The target is a velvet domain-containing protein from Daldinia.

Target sequence: MHTNSHRGARKRNSAMPSPGKASGVTFSLSPPARVRVGTGFRIRIRAPSNEDNGSMAIVRLVRVPSCRDNSSAGMLASSDLFQGNVVGNWQAETSQPASNGQQYDIMEFKSLTVNQPGSYYLRIQLYGAPAASGERSGFHVEHIRNLDSERFYVGT

Starting nanobody, numbered sequentially along the chain: QLQLVESGGGLVQPGGSLRLSCEASGFTLSIFDVGWYRQAPGKQRELVAFIASEGLKSYADSVKGRFTISRDNAKNTVYLQMNSLRPEDTAIYYCAAFRARGDYRIQYWGKGTPVTVSS

Modelled complex:
């Protein structure tokens, strides 16, 4: 087993696409690479219908972190800087499945605007459906995953 | 104990209004994001309104302009004002609280309050 470790080096930037092989949830419409302050844009994510992809997602705006600060606490933009339809629900992508019979759901987030110049990415926070876990506080729903967009630039 | 309780549902005619309440017991709701979901028979649960702990509000397209979410931290309560109700708004409505950051595994859900819009 030896050395593929240099291949494990991180190309963490979104410059290298990772084909979404395991989860199946991907962007089918990414943010534009460049957008102007106050100009609306939309995004869309897509997932196979046969998986439990949760009941909702929330989009957060993340400012690109400083290279000296690699903390996991991302810099969420304040609510004044990011507006639009930041919550989404799964909908069937089409009434007709793909040629291989696989059906997909989509979730679209419209009229997103960023009101301060800078470099950002979007983080989609997916949440599972509530499970009747029988635990006391009634139930517990796990955060399924985050899905991060490519970086984009907001200019004047 | 630790719970969310929805109230304010009922039967209303098309064009009418209802105000739902979601009150938290045993924890402070102000540090949570809160969403209202609905589920009609045979349909997937749908998020209709959301208010972040820092104040950002968002709505599903199907209710935008008719529904308004608001928060009263002094009463530990989030409200959903539903105006111009339509028969397709008929569903059981649930509220849910999510941590704004950090441990995303902490969520609370209410048991739901039914809303019927029918002539």
């Amino acid at each position: 087993m030896h050395t593929n470790s240099h291949r494990g080096a991180r190309k963490r930037n979104s410059a290298m696409p990772s084909p979404g092989k395991a989860s199946g949830v991907t962007f089918s419409l990414s943010p534009p690479a460049r957008v102007r302050v106050g100009t609306g844009f939309r995004i869309r994510i897509r997932a196979p219908s046969n998986e439990d992809n949760g009941s909702m997602a929330i989009v957060r705006l993340v400012r690109v972190p400083s290279c000296r600060d690699n903390s996991s606490a991302g810099m969420l933009a304040s609510s004044d800087l990011f507006q639009g339809n930041v919550v989404g629900n799964w909908q069937a992508e089409t009434s007709q499945p793909a040629s291989n019979g696989q059906q997909y759901d989509i979730m679209e987030f419209k009229s997103l605007t960023v009101n301060q110049p800078g470099s950002y990415y979007l983080r989609i926070q997916l949440y599972g459906a509530p499970a009747a876990s029988g635990e006391r506080s009634g139930f517990h729903v796990e955060h399924i995953r985050n899905l991060d967009s490519e970086r984009f630039y907001v200019g004047t | 104990q630790l719970q969310l309780v929805e109230s304010g549902g009922g039967l209303v005619q098309p064009g009418g209004s209802l105000r739902l309440s979601c009150e938290a017991s045993g924890f402070t709701l102000s540090i949570f994001d809160v969403g209202w979901y609905r589920q009609a028979p045979g349909k997937q649960r749908e998020l209709v309104a959301f208010i972040a702990s820092e104040g950002l509000k968002s709505y599903a397209d199907s209710v935008k302009g008719r529904f308004t979410i608001s928060r009263d931290n002094a009463k530990n309560t989030v409200y959903l004002q539903m105006n111009s109700l339509r028969p397709e708004d008929t569903a059981i409505y649930y509220c849910a609280a999510f941590r704004a950051r950090g441990d995303y595994r902490i969520q609370y859900w209410g048991k739901g309050t039914p809303v019927t819009v029918s002539s």

All structures and binding outcomes described here are computed predictions, not laboratory measurements.

## Candidate 1: position 59

With serine in place of Tyr59 in the binder's CDR2, predicted binding gets much better. The tyrosine only grazes target Asn85, and the serine only grazes target Val87, so direct contacts do not explain the gain. It may come from a shift in pose, which brings binder Tyr37 against target Pro130 and binder Ser58 against target Val86, although other packing is lost. This candidate becomes the running best.

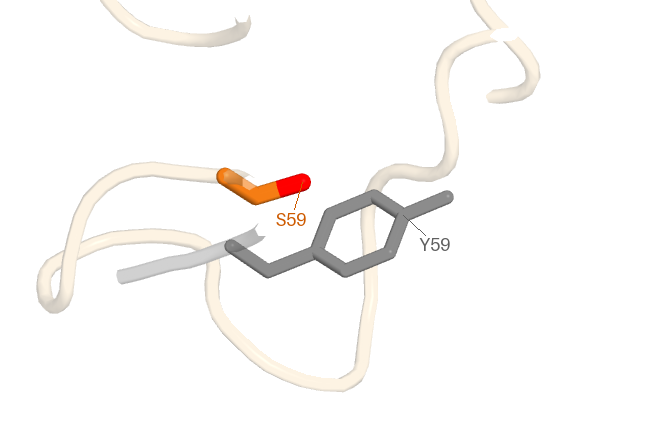
Serine in place of Tyr59, with the old side chain gray and the new one orange; target residues, blue in other close-ups, are too distant to appear. Only one of the repeated predictions is pictured each time, with dashes for its possible hydrogen bonds; the text goes by what most predictions agree on, which may be fewer bonds.

## Candidate 2: positions 50 and 55

Aspartate in place of Phe50 and glutamine in place of Gly55, both in CDR2, produce much weaker predicted binding. Beforehand, Phe50 rests against target Ile58 and Gly55 brushes target Ser79; afterward, the binder cannot be placed reliably. A charge beside a hydrophobic side chain is a plausible cause, but the two mutations are not separated.

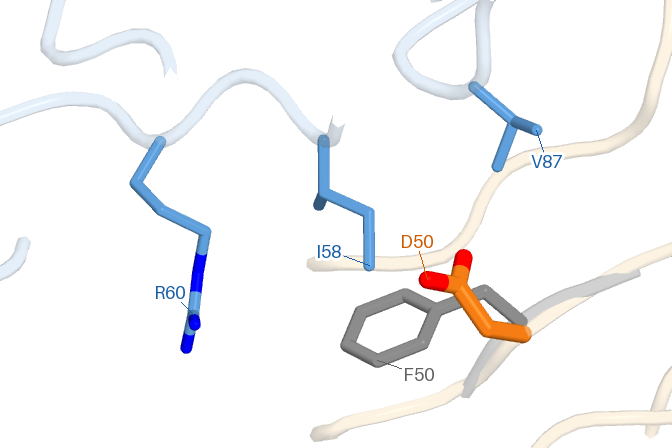
Aspartate in place of Phe50, overlaid on the earlier pose, with target Ile58, Arg60 and Val87.

## Candidate 3: position 56

The variant with glutamate in place of Leu56 will presumably bind far more weakly than the running best. This CDR2 leucine lies against target Phe82 and Val86, whereas glutamate scarcely reaches Val86. A carboxylate probably suits this nonpolar patch poorly, since burying it means giving up water with no compensating partner.

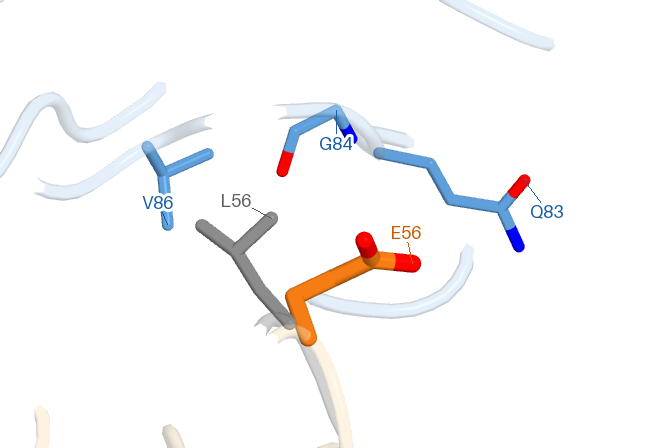
Glutamate in place of Leu56, with the old binder overlaid on the new pose beside target Gln83, Gly84 and Val86.

## Candidate 4: positions 52 and 58

If we introduce glycine in place of Ala52 and isoleucine in place of Ser58, we can expect much looser binding. Within CDR2, position 52 stays marginally in touch with target Arg60. Isoleucine packs against target Ile58, Val86 and Val87 in a shifted pose, but cannot reproduce the serine's hydrogen bonds to the backbone of target Gly84 and Val86. Either that loss or glycine's added flexibility could be responsible.

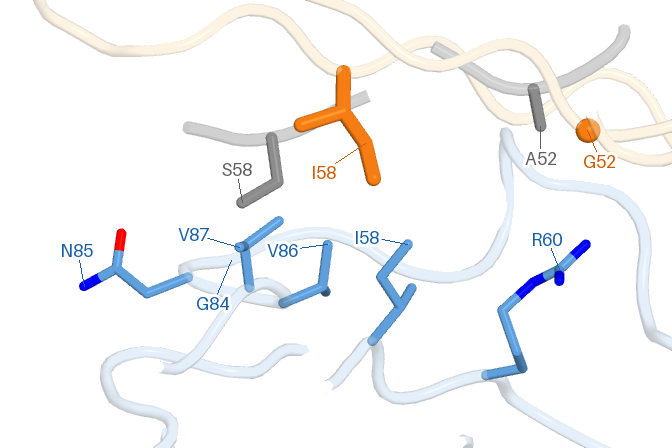
Isoleucine in place of Ser58 and glycine in place of Ala52, with target Ile58, Arg60 and Gly84 through Val87.

## Candidate 5: positions 54 and 98

In the predictions, the variant with leucine in place of Glu54 and isoleucine in place of Phe98 binds less strongly than the running best. In CDR2, leucine keeps the backbone hydrogen bond to target Ser79 but forfeits the salt bridge with target Arg60. In CDR3, the phenylalanine's packing against target Val141 gives way to faint contact with target Ile58 and Tyr127. Either loss may contribute.

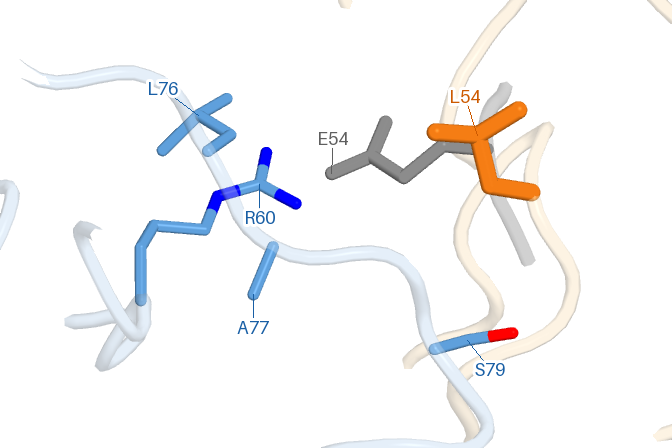
Leucine in place of Glu54, with target Arg60, Leu76, Ala77 and Ser79.

## Candidate 6: position 55

Arginine in place of Gly55 is expected to leave binding about as it is. Where glycine skims target Ser79, arginine leans on target Asp80, and binder Ser53 gains hydrogen bonds to both. Meanwhile, binder Glu54 loses its links to target Arg60 and Ser79. The gains and losses appear to cancel, and the mutation is not carried forward.

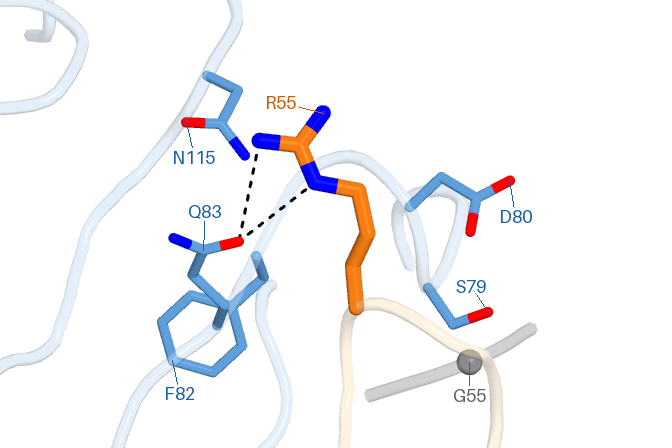
Arginine in place of Gly55, with the old binder overlaid on the new pose near target Ser79, Asp80 and Phe82.

## Candidate 7: position 54

When it comes to tryptophan in place of Glu54, predicted binding gets much worse. The glutamate pairs with target Arg60 and bonds through its backbone to target Ser79, while the variant has no dependable pose. Because candidate 6 loses those same contacts at little net cost, the bulk of the indole ring may matter alongside the missing charge.

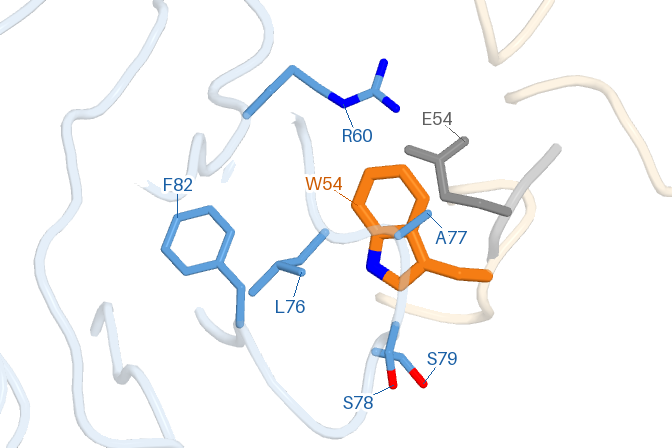
Tryptophan in place of Glu54, with target Arg60, Leu76 through Ser79, and Phe82.

## Candidate 8: positions 58 and 98

What methionine in place of Ser58 and asparagine in place of Phe98 produce is far weaker modelled binding. No trustworthy arrangement of the complex emerges. Methionine lacks the hydroxyl that bonds to the backbone of target Gly84 and Val86, and asparagine lacks the ring that meets target Val141, so either could be at fault.

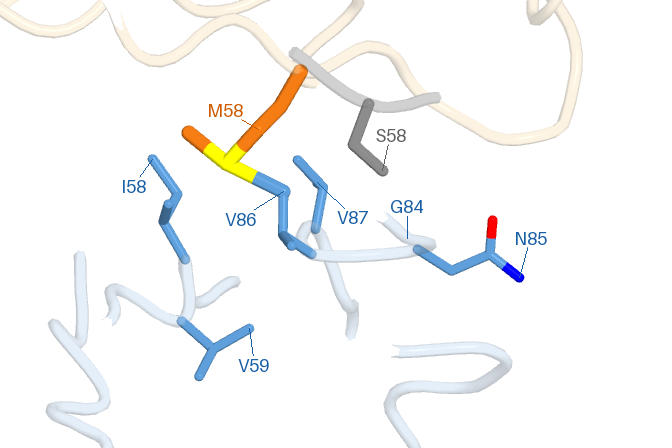
Methionine in place of Ser58, with target Ile58, Val59 and Gly84 through Val87.

## Candidate 9: positions 98 and 105

The variant with tyrosine in place of Phe98 and valine in place of Arg105, both in CDR3, is predicted to bind far more strongly than the running best. As the pose shifts, position 98 moves from target Val141 to Tyr127 and gains a hydrogen bond to the backbone of target Gly128. Valine retains the arginine's packing against target Tyr127, adds target Ile144, and exchanges a hydrogen bond to the backbone of target Val141 for a backbone pairing with target Glu142.

Binder Asp33 and Phe50 also now engage target Tyr127. A compact, strand-favoring valine and a ring bearing a hydroxyl plausibly suit this largely nonpolar surface with its accessible backbone, though neither can take sole credit. Both mutations are carried into the new running best.

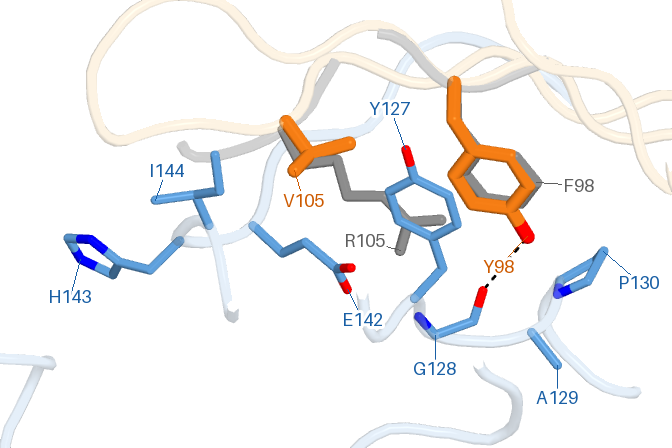
Valine in place of Arg105 and tyrosine in place of Phe98, with the old binder overlaid on the new pose beside target Tyr127 through Pro130 and Glu142 through Ile144.

## Candidate 10: positions 56 and 98

If we introduce threonine in place of Leu56 and phenylalanine in place of Tyr98, the prediction is much looser binding. Leucine in the running best nestles among target Ile58, Arg60, Phe82 and Val86; threonine, in an altered pose, merely brushes Val86. Phenylalanine still meets target Tyr127 but has no hydroxyl to offer target Gly128. This pair alone cannot show which loss matters more.

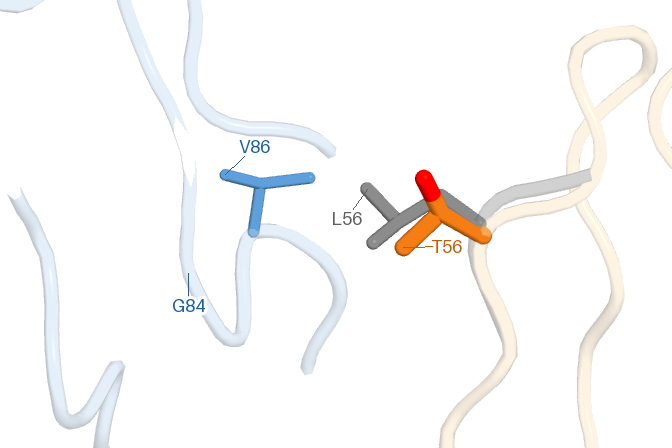
Threonine in place of Leu56, with the old binder overlaid on the new pose beside target Gly84 and Val86.

## Candidate 11: position 56

As modelled, the variant with only threonine in place of Leu56 seems to bind far less strongly than the running best. The leucine's packing dwindles to glancing contacts with target Ala77, Ser79, Phe82 and Val86, and binder Tyr98 loses its bond to target Gly128. This mutation thus suffices for a large decline. Together with the glutamate result, it suggests that the site needs a hydrophobic side chain with leucine's reach.

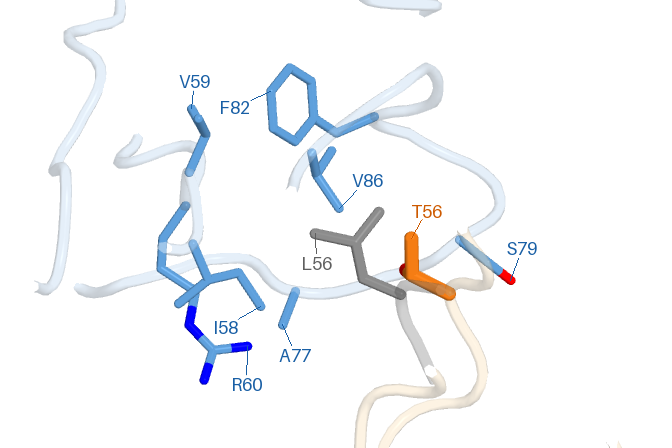
Threonine in place of Leu56, with target Ile58, Arg60, Ala77, Ser79, Phe82 and Val86.

## Candidate 12: position 52

Glutamine in place of Ala52 is expected to weaken binding greatly. Alanine sits at the fringe of target Ile58 and Arg60, and glutamine gains a hydrogen bond to that arginine. However, binder Leu56 parts from both target residues, and binder Tyr98 loses its bond to target Gly128. The longer side chain probably disrupts packing worth more than its new bond.

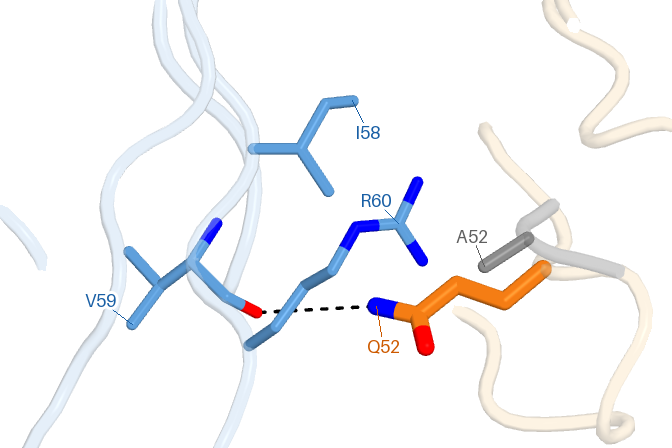
Glutamine in place of Ala52, with target Ile58, Val59 and Arg60.

## Candidate 13: positions 53 and 59

With tryptophan in place of Ser53 and phenylalanine in place of Ser59, both in CDR2, predicted binding gets worse. Position 53 trades slight contact with target Arg60 for packing against target Leu76, while position 59 goes from grazing target Val87 to having no consistent partner. Despite some new contacts elsewhere, the binder's framework Leu47 loses its hold on target Met56 and Asn89. A penalty for an aromatic ring at position 59 would agree with candidate 1, but is not isolated here.

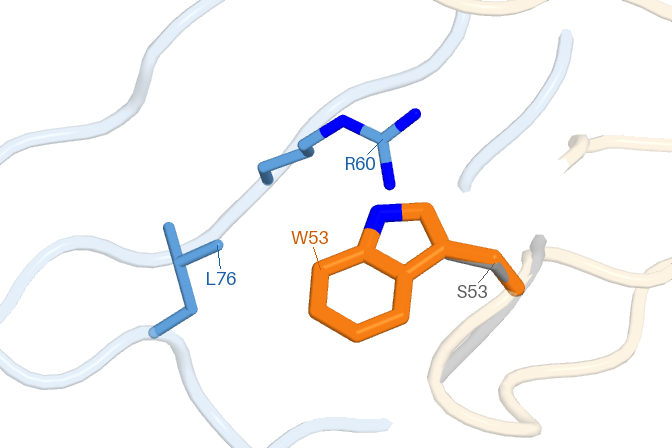
Tryptophan in place of Ser53, with target Arg60 and Leu76.

## Candidate 14: position 52

Threonine in place of Ala52 produces weaker computed binding. The alanine's light touch on target Ile58 and Arg60 is replaced by no lasting contact. Binder Leu56 again separates from those two residues, and binder Leu47 loses its backbone hydrogen bond to target Asn89. As with glutamine, extra volume here appears to disturb the neighboring packing.

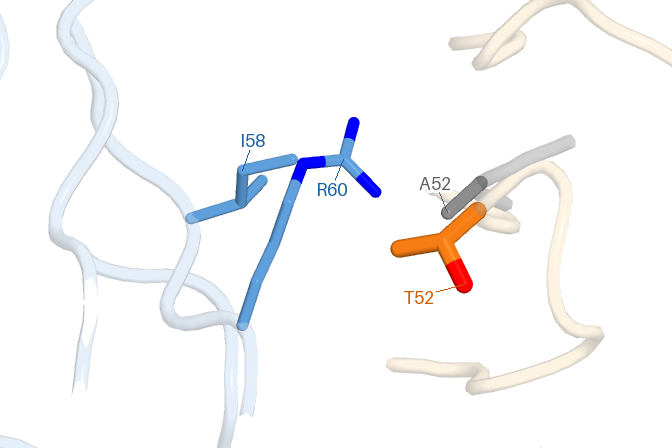
Threonine in place of Ala52, with target Ile58 and Arg60.

## Candidate 15: positions 33 and 50

The variant with valine in place of Asp33 in CDR1 and tryptophan in place of Phe50 in CDR2 is predicted to show much weaker binding than the running best. Aspartate forms a salt bridge with target Arg60 and a hydrogen bond to target Tyr127, while phenylalanine fits among target Met56, Ile58, Val87 and Tyr127. The variant's position on the target is uncertain. Valine cannot make those polar contacts and tryptophan may be too large, but their shares are unknown.

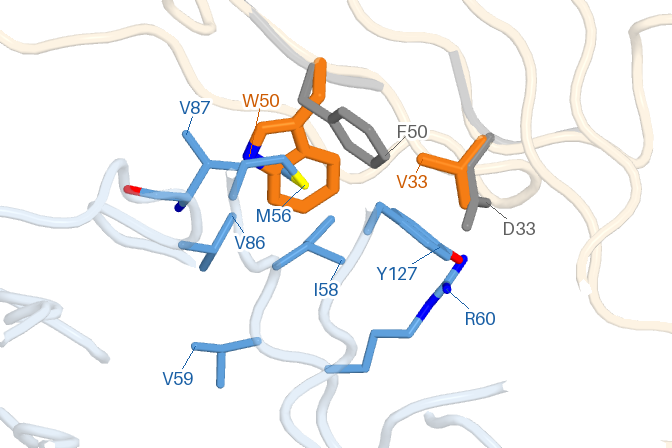
Tryptophan in place of Phe50 and valine in place of Asp33, overlaid on the earlier pose near target Met56, Ile58, Arg60, Val87 and Tyr127.

## The overall best and the target's preferences

Candidate 9 ranks highest, with a confidently modelled interface and far better predicted binding than the starting nanobody. It carries serine in place of Tyr59, tyrosine in place of Phe98 and valine in place of Arg105.

Final sequence: QLQLVESGGGLVQPGGSLRLSCEASGFTLSIFDVGWYRQAPGKQRELVAFIASEGLKSSADSVKGRFTISRDNAKNTVYLQMNSLRPEDTAIYYCAAYRARGDYVIQYWGKGTPVTVSS

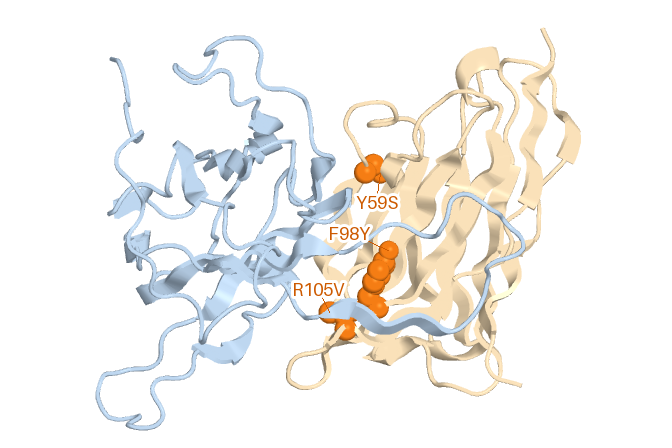
The whole final complex, with the target pale blue, the binder pale orange and the side chains that differ from the start as orange spheres.

The predictions favor a binder that covers the target's hydrophobic surface around Met56, Ile58, Phe82, Val86 and Val87. Leucine at binder position 56 has the clearest support, and binder Phe50 and Leu47 extend that cover. Binder Asp33 and Glu54 supply acidic partners for target Arg60, although the Glu54 salt bridge can apparently be traded for other contacts.

In CDR3, the favored pair is tyrosine at 98 and valine at 105, both against target Tyr127. Binder Asp103, Val105, Gln107 and Trp109 pair backbone to backbone with target Ile144, Glu142, His140 and Gly138, respectively. The binder's framework Tyr37, Arg45 and Trp109 hold the target loop around Pro130, though no candidate tests them.

Elsewhere in CDR2, the predictions favor small side chains: alanine at 52, serine at 59 and, less certainly, serine at 58. They argue against polar or charged replacements at 56, added bulk at 52, tryptophan at 54 and an aromatic ring at 59, and against gaining a hydrogen bond at the expense of the packing around binder Leu56.